# Recognition of Ribosome-Recycling Factor by a Designed Minibinder

The target was ribosome-recycling factor from Psychrobacter arcticus: MIKEIKQDGEARMQKTLEALESTFSKVRTGRAHPGMLSGVMVSYYGSDTPLNQVASVNVEDSRTLLVQPFDRTMVQAIDKAIREADLGLNPMTADVIRVPMPALTEETRRDMQKLARGEAENSRVSIRNIRRDMMNDIKELAKEKEISEDDEHRASDDIQKITDKYIETIDSRLSKKESDLMSV

The starting design was a 92-residue minibinder: MKVDIFVYDNDKGKRKALIVGENDDFEVWGIAKIDDETNEIAGNIALFDKKTQRAAIFRVEAKSLEELKEKVREGVKIHAERVFGYKDFDVE

Computed backbone of the complex, before any changes:
Amino acid sequence: MIKEIKQDGEARMQKTLEALESTFSKVRTGRAHPGMLSGVMVSYYGSDTPLNQVASVNVEDSRTLLVQPFDRTMVQAIDKAIREADLGLNPMTADVIRVPMPALTEETRRDMQKLARGEAENSRVSIRNIRRDMMNDIKELAKEKEISEDDEHRASDDIQKITDKYIETIDSRLSKKESDLMSV
Amino acid sequence: MKVDIFVYDNDKGKRKALIVGENDDFEVWGIAKIDDETNEIAGNIALFDKKTQRAAIFRVEAKSLEELKEKVREGVKIHAERVFGYKDFDVE
Repeated sequence: MIKEIKQDGEARMQKTLEALESTFSKVRTGRAHPGMLSGVMVSYYGSDTPLNQVASVNVEDSRTLLVQPFDRTMVQAIDKAIREADLGLNPMTADVIRVPMPALTEETRRDMQKLARGEAENSRVSIRNIRRDMMNDIKELAKEKEISEDDEHRASDDIQKITDKYIETIDSRLSKKESDLMSV
Repeated sequence: MKVDIFVYDNDKGKRKALIVGENDDFEVWGIAKIDDETNEIAGNIALFDKKTQRAAIFRVEAKSLEELKEKVREGVKIHAERVFGYKDFDVE
């Protein structure tokens, strides 16, 4: 009776935690991708020309775009166009232009933090709802005289202890996720 | 590949949708803006090919989250097949 109520409630709480962890694994910043530069226009022989017509744009690694001008005389013009596009980008330029992960990624980082915090709060609400269901089940057993008042009090304390454990775990997982998002 | 959509509010109170997906060959990532007055949803989706380290970018526009999911799936399938040469690519 009491043991089964606690086991069922904890299984539900564990599923809530597993769902949160699955969500956290999917909440991430995007990779560097050429589409970040899709709107950049470069002055080419006096005409505004899309960047992809005067350079190749490739991903060098997860945080860096590699812009290779077809014509090396265009290096400074392309660097200027990227800086002036108001995308928060600061290219590192030589014969090849490297564009590190931009300030738009900082906005994305904040967005992901906001999403993670909201999902954690939803999980805490779910845990508290499960606690309430467990408490109601215990109260019903006591009302039907299937358990004593002493048994009811002990079970309620146990249920709160289980609840506190899962809330603390959610808080810890959110803290770790927020730290991971900031270290990118 | 399974595509997940997460709706959230950013720090400025603007509704957005995070679109993510991954399998052994590809990553999908994008953020769409949700207009609260018109219910229009729009954003750019990146389909990243892990093998070649190249991406295809496509725009999606939808009037609901269900339509958004359908258009993202369609765009991923089209670009996986036409740009990267995969055949019968499955998006769920």

The site centred on a target loop running through Arg28, Thr29, Gly30, Arg31 and His33. Nearby helices presented Lys26, the acids Glu107 and Asp111, and the nonpolar pair Met112 and Leu115. The binder met this surface with its β-strands.

All structures and effects on binding were computed, and none was tested experimentally. Each variant was made from, and compared with, the best design so far, called the parent.

## 1. F48L and T52S

Under F48L and T52S, predicted binding was essentially unaffected, and the parent was retained. On binder strand 4, Phe48 had rested against target Arg31 and Val59, whereas leucine met target His33. Loop position 52 made no lasting contact. New hydrogen bonds to target Arg28 and Asp86 may have offset the missing ring.

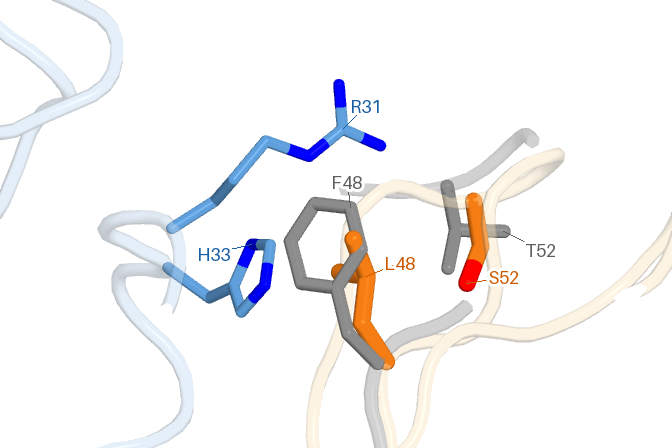
F48L and T52S near target Arg31 and His33, with old side chains gray (superposed on the new pose), new ones orange and target residues blue. In every panel, a dashed line is a polar contact in that particular model; some don't hold up in repeat predictions, and the text doesn't count them.

## 2. D4Q and V20E

The D4Q, V20E variant was predicted to associate far less readily than the parent and yielded no reliable pose. Asp4 on binder strand 1 had formed a salt bridge with target Lys26, which binder Val20 only grazed. Neutral glutamine could not preserve that pairing, and an acid on strand 2 apparently offered no substitute.

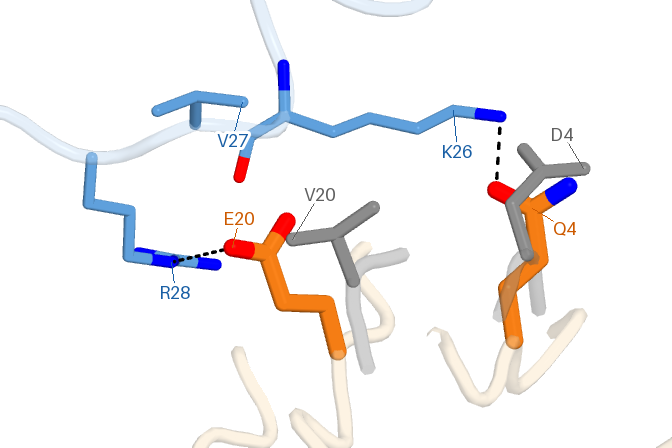
D4Q and V20E beside target Lys26, Val27 and Arg28.

## 3. W29Q and Q53S

The expected effect of W29Q and Q53S on affinity was severely detrimental, and no credible complex emerged. Trp29 on binder strand 3 had hydrogen-bonded to the backbone of target Arg28 while covering Thr29, Gly30 and Thr108. Binder Gln53 had merely brushed target Val59, so loss of the broad indole ring was the likelier cause.

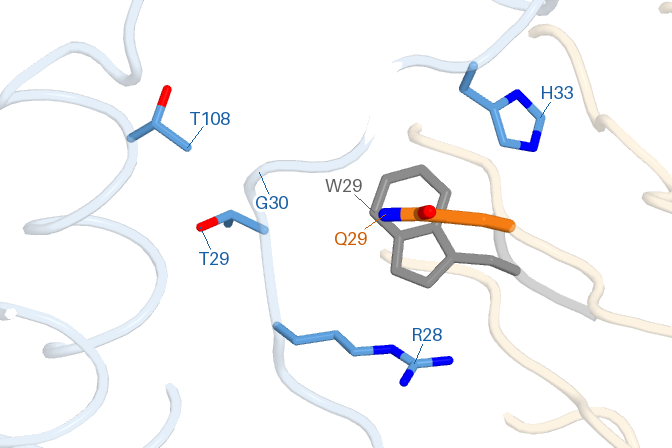
W29Q with target Arg28, Thr29, Gly30 and Thr108.

## 4. Y8F, A55V and F89L

With Y8F, A55V and F89L, modelled binding was better, and this variant became the parent. On binder strand 1, Phe8 gave up tyrosine's hydrogen bond to target Asp111 but still lay against Asp111, Met112 and Leu115. On strand 5, Val55 kept alanine's contact with target His33 and also reached Gly35. Loop position 89 had no stable partner. Improved nonpolar packing was a plausible explanation, although no replacement was tested alone.

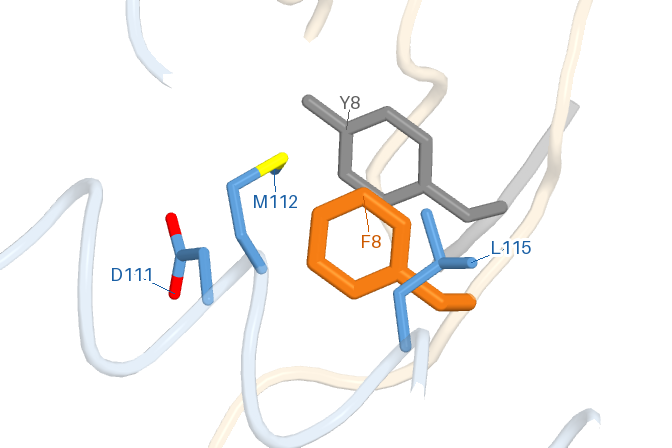
Y8F against target Asp111, Met112 and Leu115.

## 5. F8Y, D11E and K16M

The F8Y, D11E, K16M variant was computed to associate much less readily than the parent. Methionine on binder strand 2 removed the salt bridges from Lys16 to target Glu107 and Asp111. Binder Glu11 paired with target Arg110 but also approached the like-charged Asp111, and the restored Tyr8 did not recover its hydrogen bond. Poorer charge matching probably contributed.

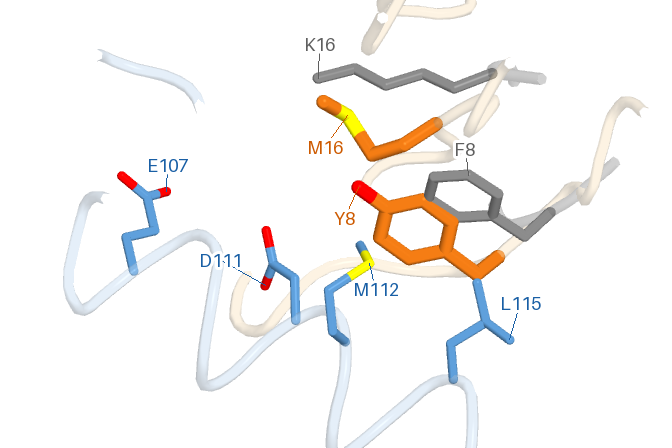
F8Y and K16M facing target Glu107, Asp111, Met112 and Leu115.

## 6. N10W and W29H

For N10W and W29H, the predicted effect on affinity was strongly detrimental. Binder position 10 kept its backbone hydrogen bond to target Lys114. Histidine at 29 bonded to the backbone of target Arg28 and Gly30, but its smaller ring no longer reached Thr108. This suggested that hydrogen bonding could not replace the indole's coverage, though the bulky binder Trp10 may have had its own cost.

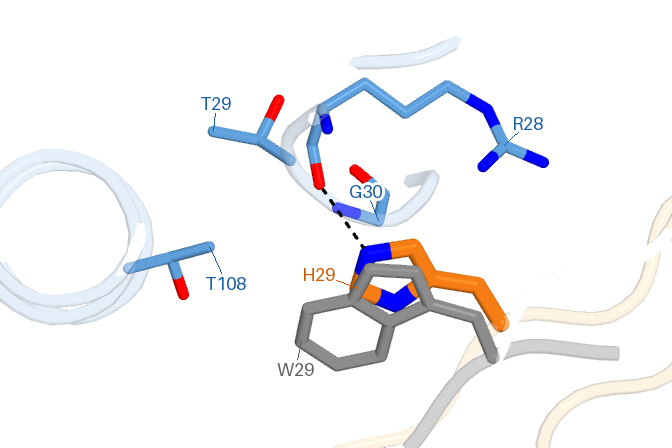
W29H beside target Arg28, Thr29, Gly30 and Thr108.

## 7. E27Q, W29T and F48Q

Under E27Q, W29T and F48Q, predicted binding was far worse, and the binder could not be placed with confidence. In the parent, Glu27 had paired with target Arg31, Trp29 had covered the adjoining loop, and Phe48 had touched target His33. Removing a charge and both rings presumably left too little to hold that loop.

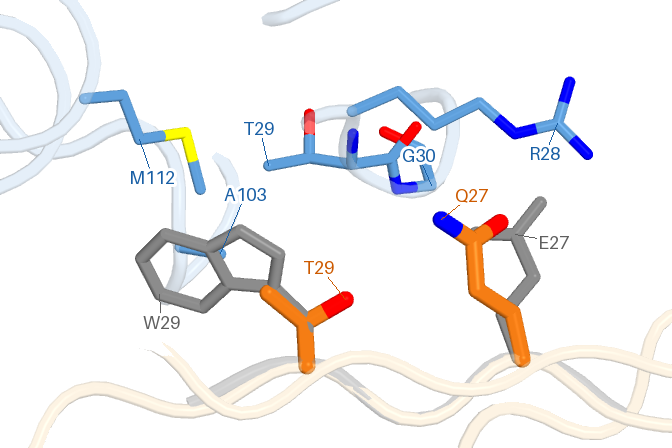
W29T and E27Q near target Arg28, Thr29 and Gly30, with the parent superposed.

## 8. E27Y and F48L

The E27Y, F48L variant was expected to associate far less readily than the parent. Tyrosine exchanged the salt bridge with target Arg31 for a hydrogen bond and packing with Arg28, while position 48 moved from target His33 to Pro34. The binder shifted, and its Trp29 lost the bond to the target backbone. Since F48L had been tolerated in variant 1, suspicion fell mainly on E27Y.

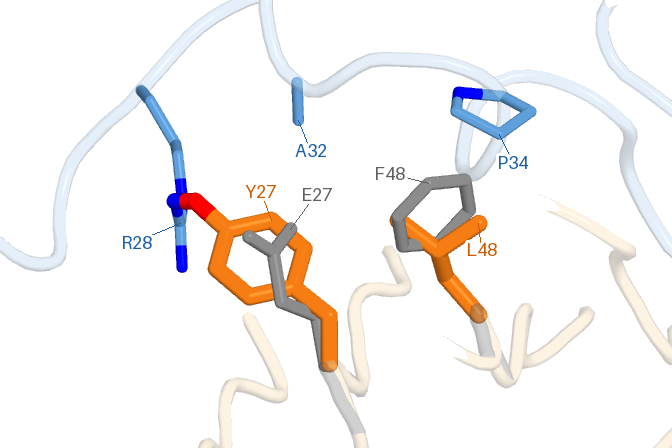
E27Y and F48L with target Arg28, Ala32 and Pro34, with the parent superposed.

## 9. D9W, L18M and W29Q

The computed effect of D9W, L18M and W29Q on affinity was highly detrimental, leaving no dependable pose. Leu18 on binder strand 2 had nestled among target Val27, Met112 and Leu115, and binder Asp9 had made a backbone hydrogen bond to target Lys114. The resemblance to variant 3 implicated W29Q without clearing the other replacements.

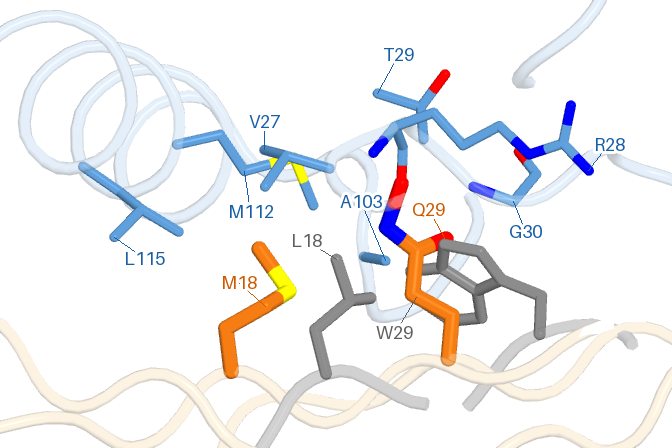
W29Q and L18M among target Val27, Arg28, Gly30, Met112 and Leu115.

## 10. V20Y and E27W

With V20Y and E27W, modelled binding was much worse. Tyrosine leaned on target Lys26 and tryptophan on target Arg28, but the salt bridge to Arg31 disappeared, and binder Phe6 parted from target Leu115. As in variant 8, an aromatic ring seemed a poor exchange for a carboxylate facing this basic loop.

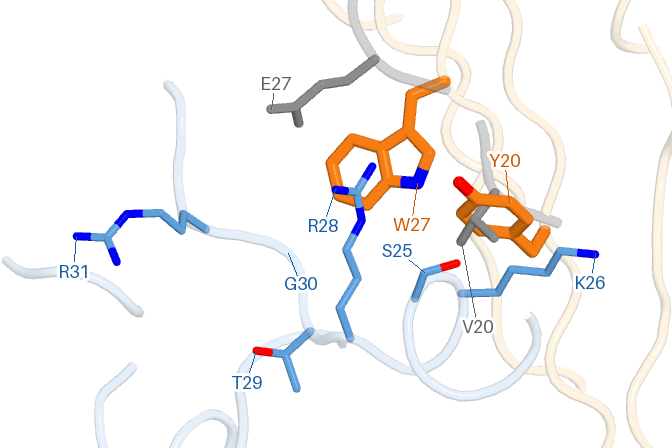
E27W and V20Y beside target Lys26, Arg28 and Arg31.

## 11. F6N, V20Q and I57G

The F6N, V20Q, I57G variant was predicted to associate far less readily than the parent, with no trustworthy bound arrangement. Binder Phe6 had spanned target Thr23, Lys26 and Leu115, and binder Ile57 had met target Met36, while position 20 was marginal. Asparagine and glycine probably stripped needed nonpolar surface from strands 1 and 5, and glycine may also have loosened the sheet.

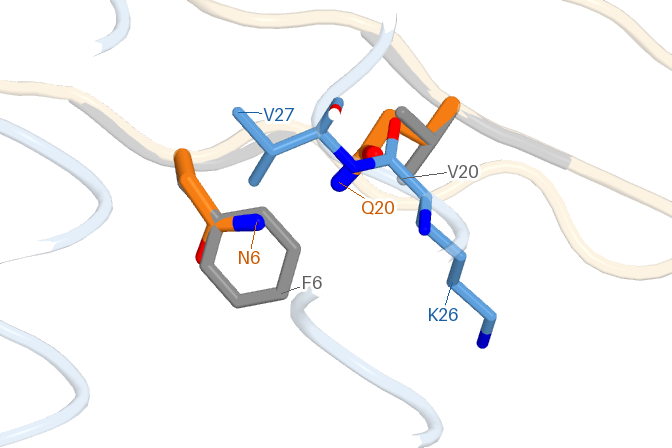
V20Q and F6N near target Lys26 and Val27, with the parent superposed.

## 12. D11E and K16R

For D11E and K16R, the expected effect on affinity was sharply detrimental, although both conserved charge. Arginine did not maintain lysine's salt bridges to target Glu107 and Asp111. Binder Glu11, longer than the loosely engaged aspartate, again paired with target Arg110 while nearing Asp111. Side-chain geometry appeared to matter alongside charge, but as in variant 5 the two positions could not be separated.

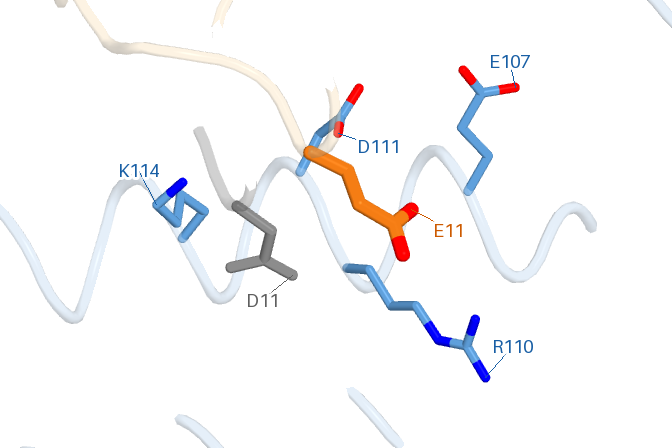
D11E with target Glu107, Arg110, Asp111 and Lys114.

## 13. D9R and G13D

Under D9R and G13D, predicted binding was slightly better, and both were carried forward. Binder positions 9 and 10 lost their backbone hydrogen bonds to target Lys114, which instead formed a salt bridge with binder Asp11. Position 13 had no persistent target partner before or after. These exchanges did not clearly explain the small gain.

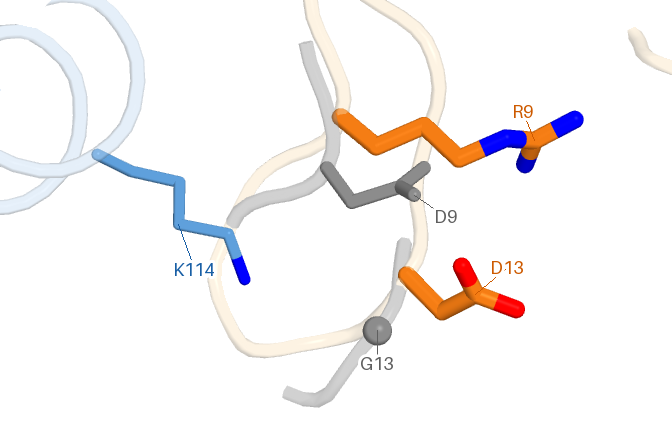
D9R and G13D near target Lys114.

## 14. W29F, I57V and V83K

The W29F, I57V, V83K variant was computed to associate less readily than the parent. Phenylalanine still covered target Thr29 and Gly30, but it lacked a donor for the Arg28 backbone and missed Thr108, a likely source of the decline. Binder Val57 kept target Gly35 but lost His33, and helix position 83 did not engage the target.

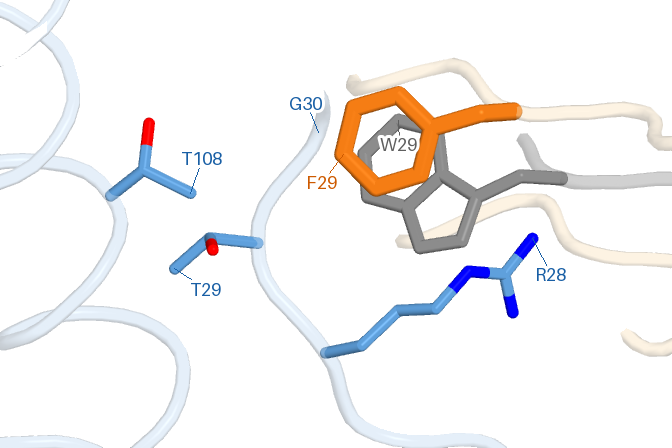
W29F beside target Arg28, Thr29, Gly30 and Thr108.

## 15. V20Q and W29Y

The modelled effect of V20Q and W29Y on affinity was detrimental. Glutamine touched target Lys26, as valine had. Tyrosine preserved the bond to the target Arg28 backbone and the loop packing, but met Ala103 instead of Thr108. Even a hydrogen-bonding aromatic seemed unable to reproduce tryptophan's fit, though V20Q could have contributed.

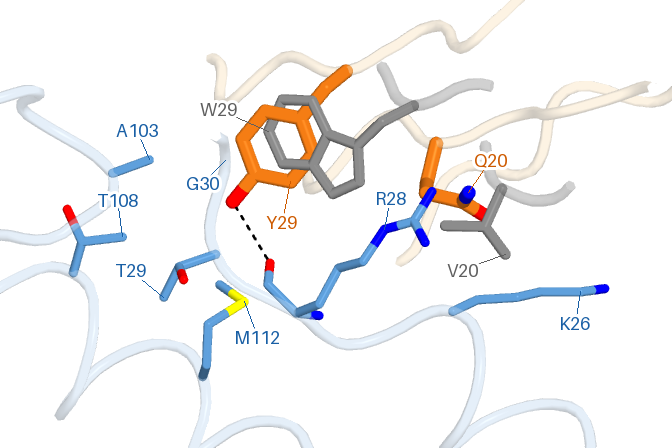
W29Y and V20Q with target Lys26, Arg28, Ala103 and Thr108.

## 16. D49N and I57V

With D49N and I57V, predicted binding was slightly better, and the variant became the parent. Isoleucine had contacted target His33 and Gly35, whereas valine settled against Met36 and Leu87, perhaps more suitable partners for a hydrocarbon side chain. Binder position 49 made no lasting contact, but an indirect effect of removing its charge remained possible.

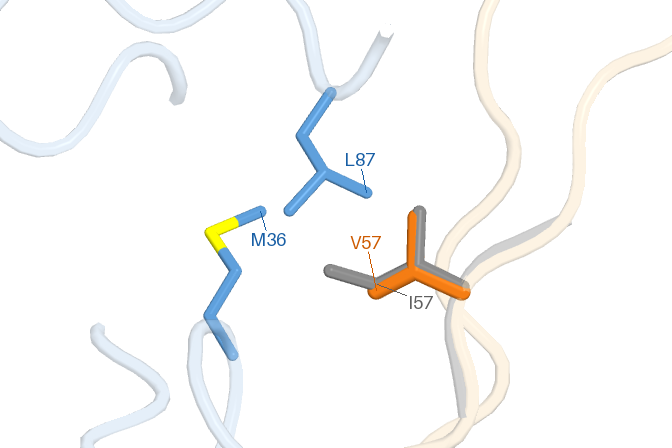
I57V beside target Met36 and Leu87, with the parent superposed.

## 17. K2E and N23D

The K2E, N23D variant was expected to associate about as readily as the parent and was not adopted. Both positions lay in binder loops and held no target residue before or after, which probably explained their tolerance of acids.

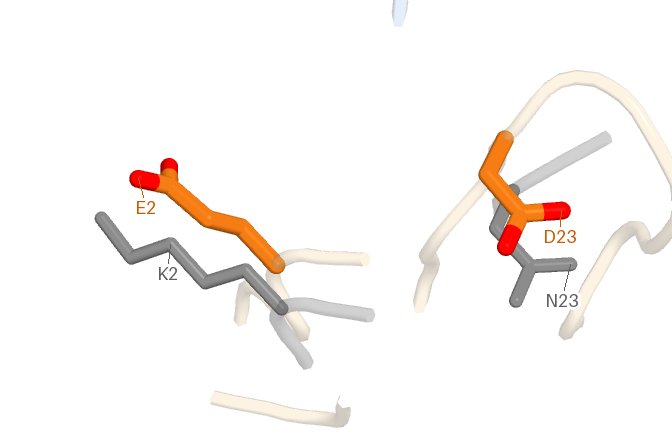
K2E and N23D, with no target residue close enough to draw.

## The resulting design

The best design was variant 16, carrying Y8F, D9R, G13D, D49N, A55V, I57V and F89L: MKVDIFVFRNDKDKRKALIVGENDDFEVWGIAKIDDETNEIAGNIALFNKKTQRVAVFRVEAKSLEELKEKVREGVKIHAERVFGYKDLDVE

Its predicted binding was far better than that of the starting design, and its interface was modelled with moderate confidence.

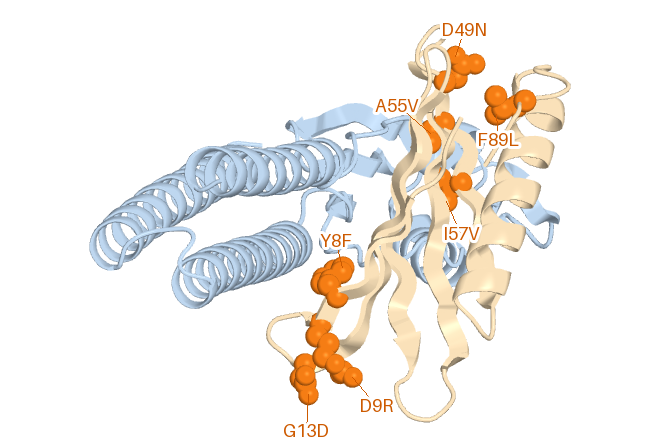
The final complex, with the target pale blue, the binder pale orange and side chains that differ from the start as orange spheres.

## What the target asked of a binder

The predictions favored tryptophan at binder position 29, where it bonded to the target Arg28 backbone and stretched across the loop to Thr108. They also favored nonpolar side chains around it: binder Phe6, Phe8 and Leu18 over the target's Met112 and Leu115 patch, and valines at 55 and 57 toward target His33, Gly35, Met36 and Leu87.

The preferred designs kept complementary charges, with binder Asp4 facing target Lys26, binder Glu27 facing target Arg28 and Arg31, binder Lys16 facing target Glu107 and Asp111, and binder Asp11 near target Lys114.

Because replacements always came in groups, these assignments remained inferences. Within that limit, the predictions argued against replacing binder Trp29, neutralizing positions 4 or 27, stripping nonpolar surface from positions 6 and 57, or combining glutamate at 11 with the loss of Lys16.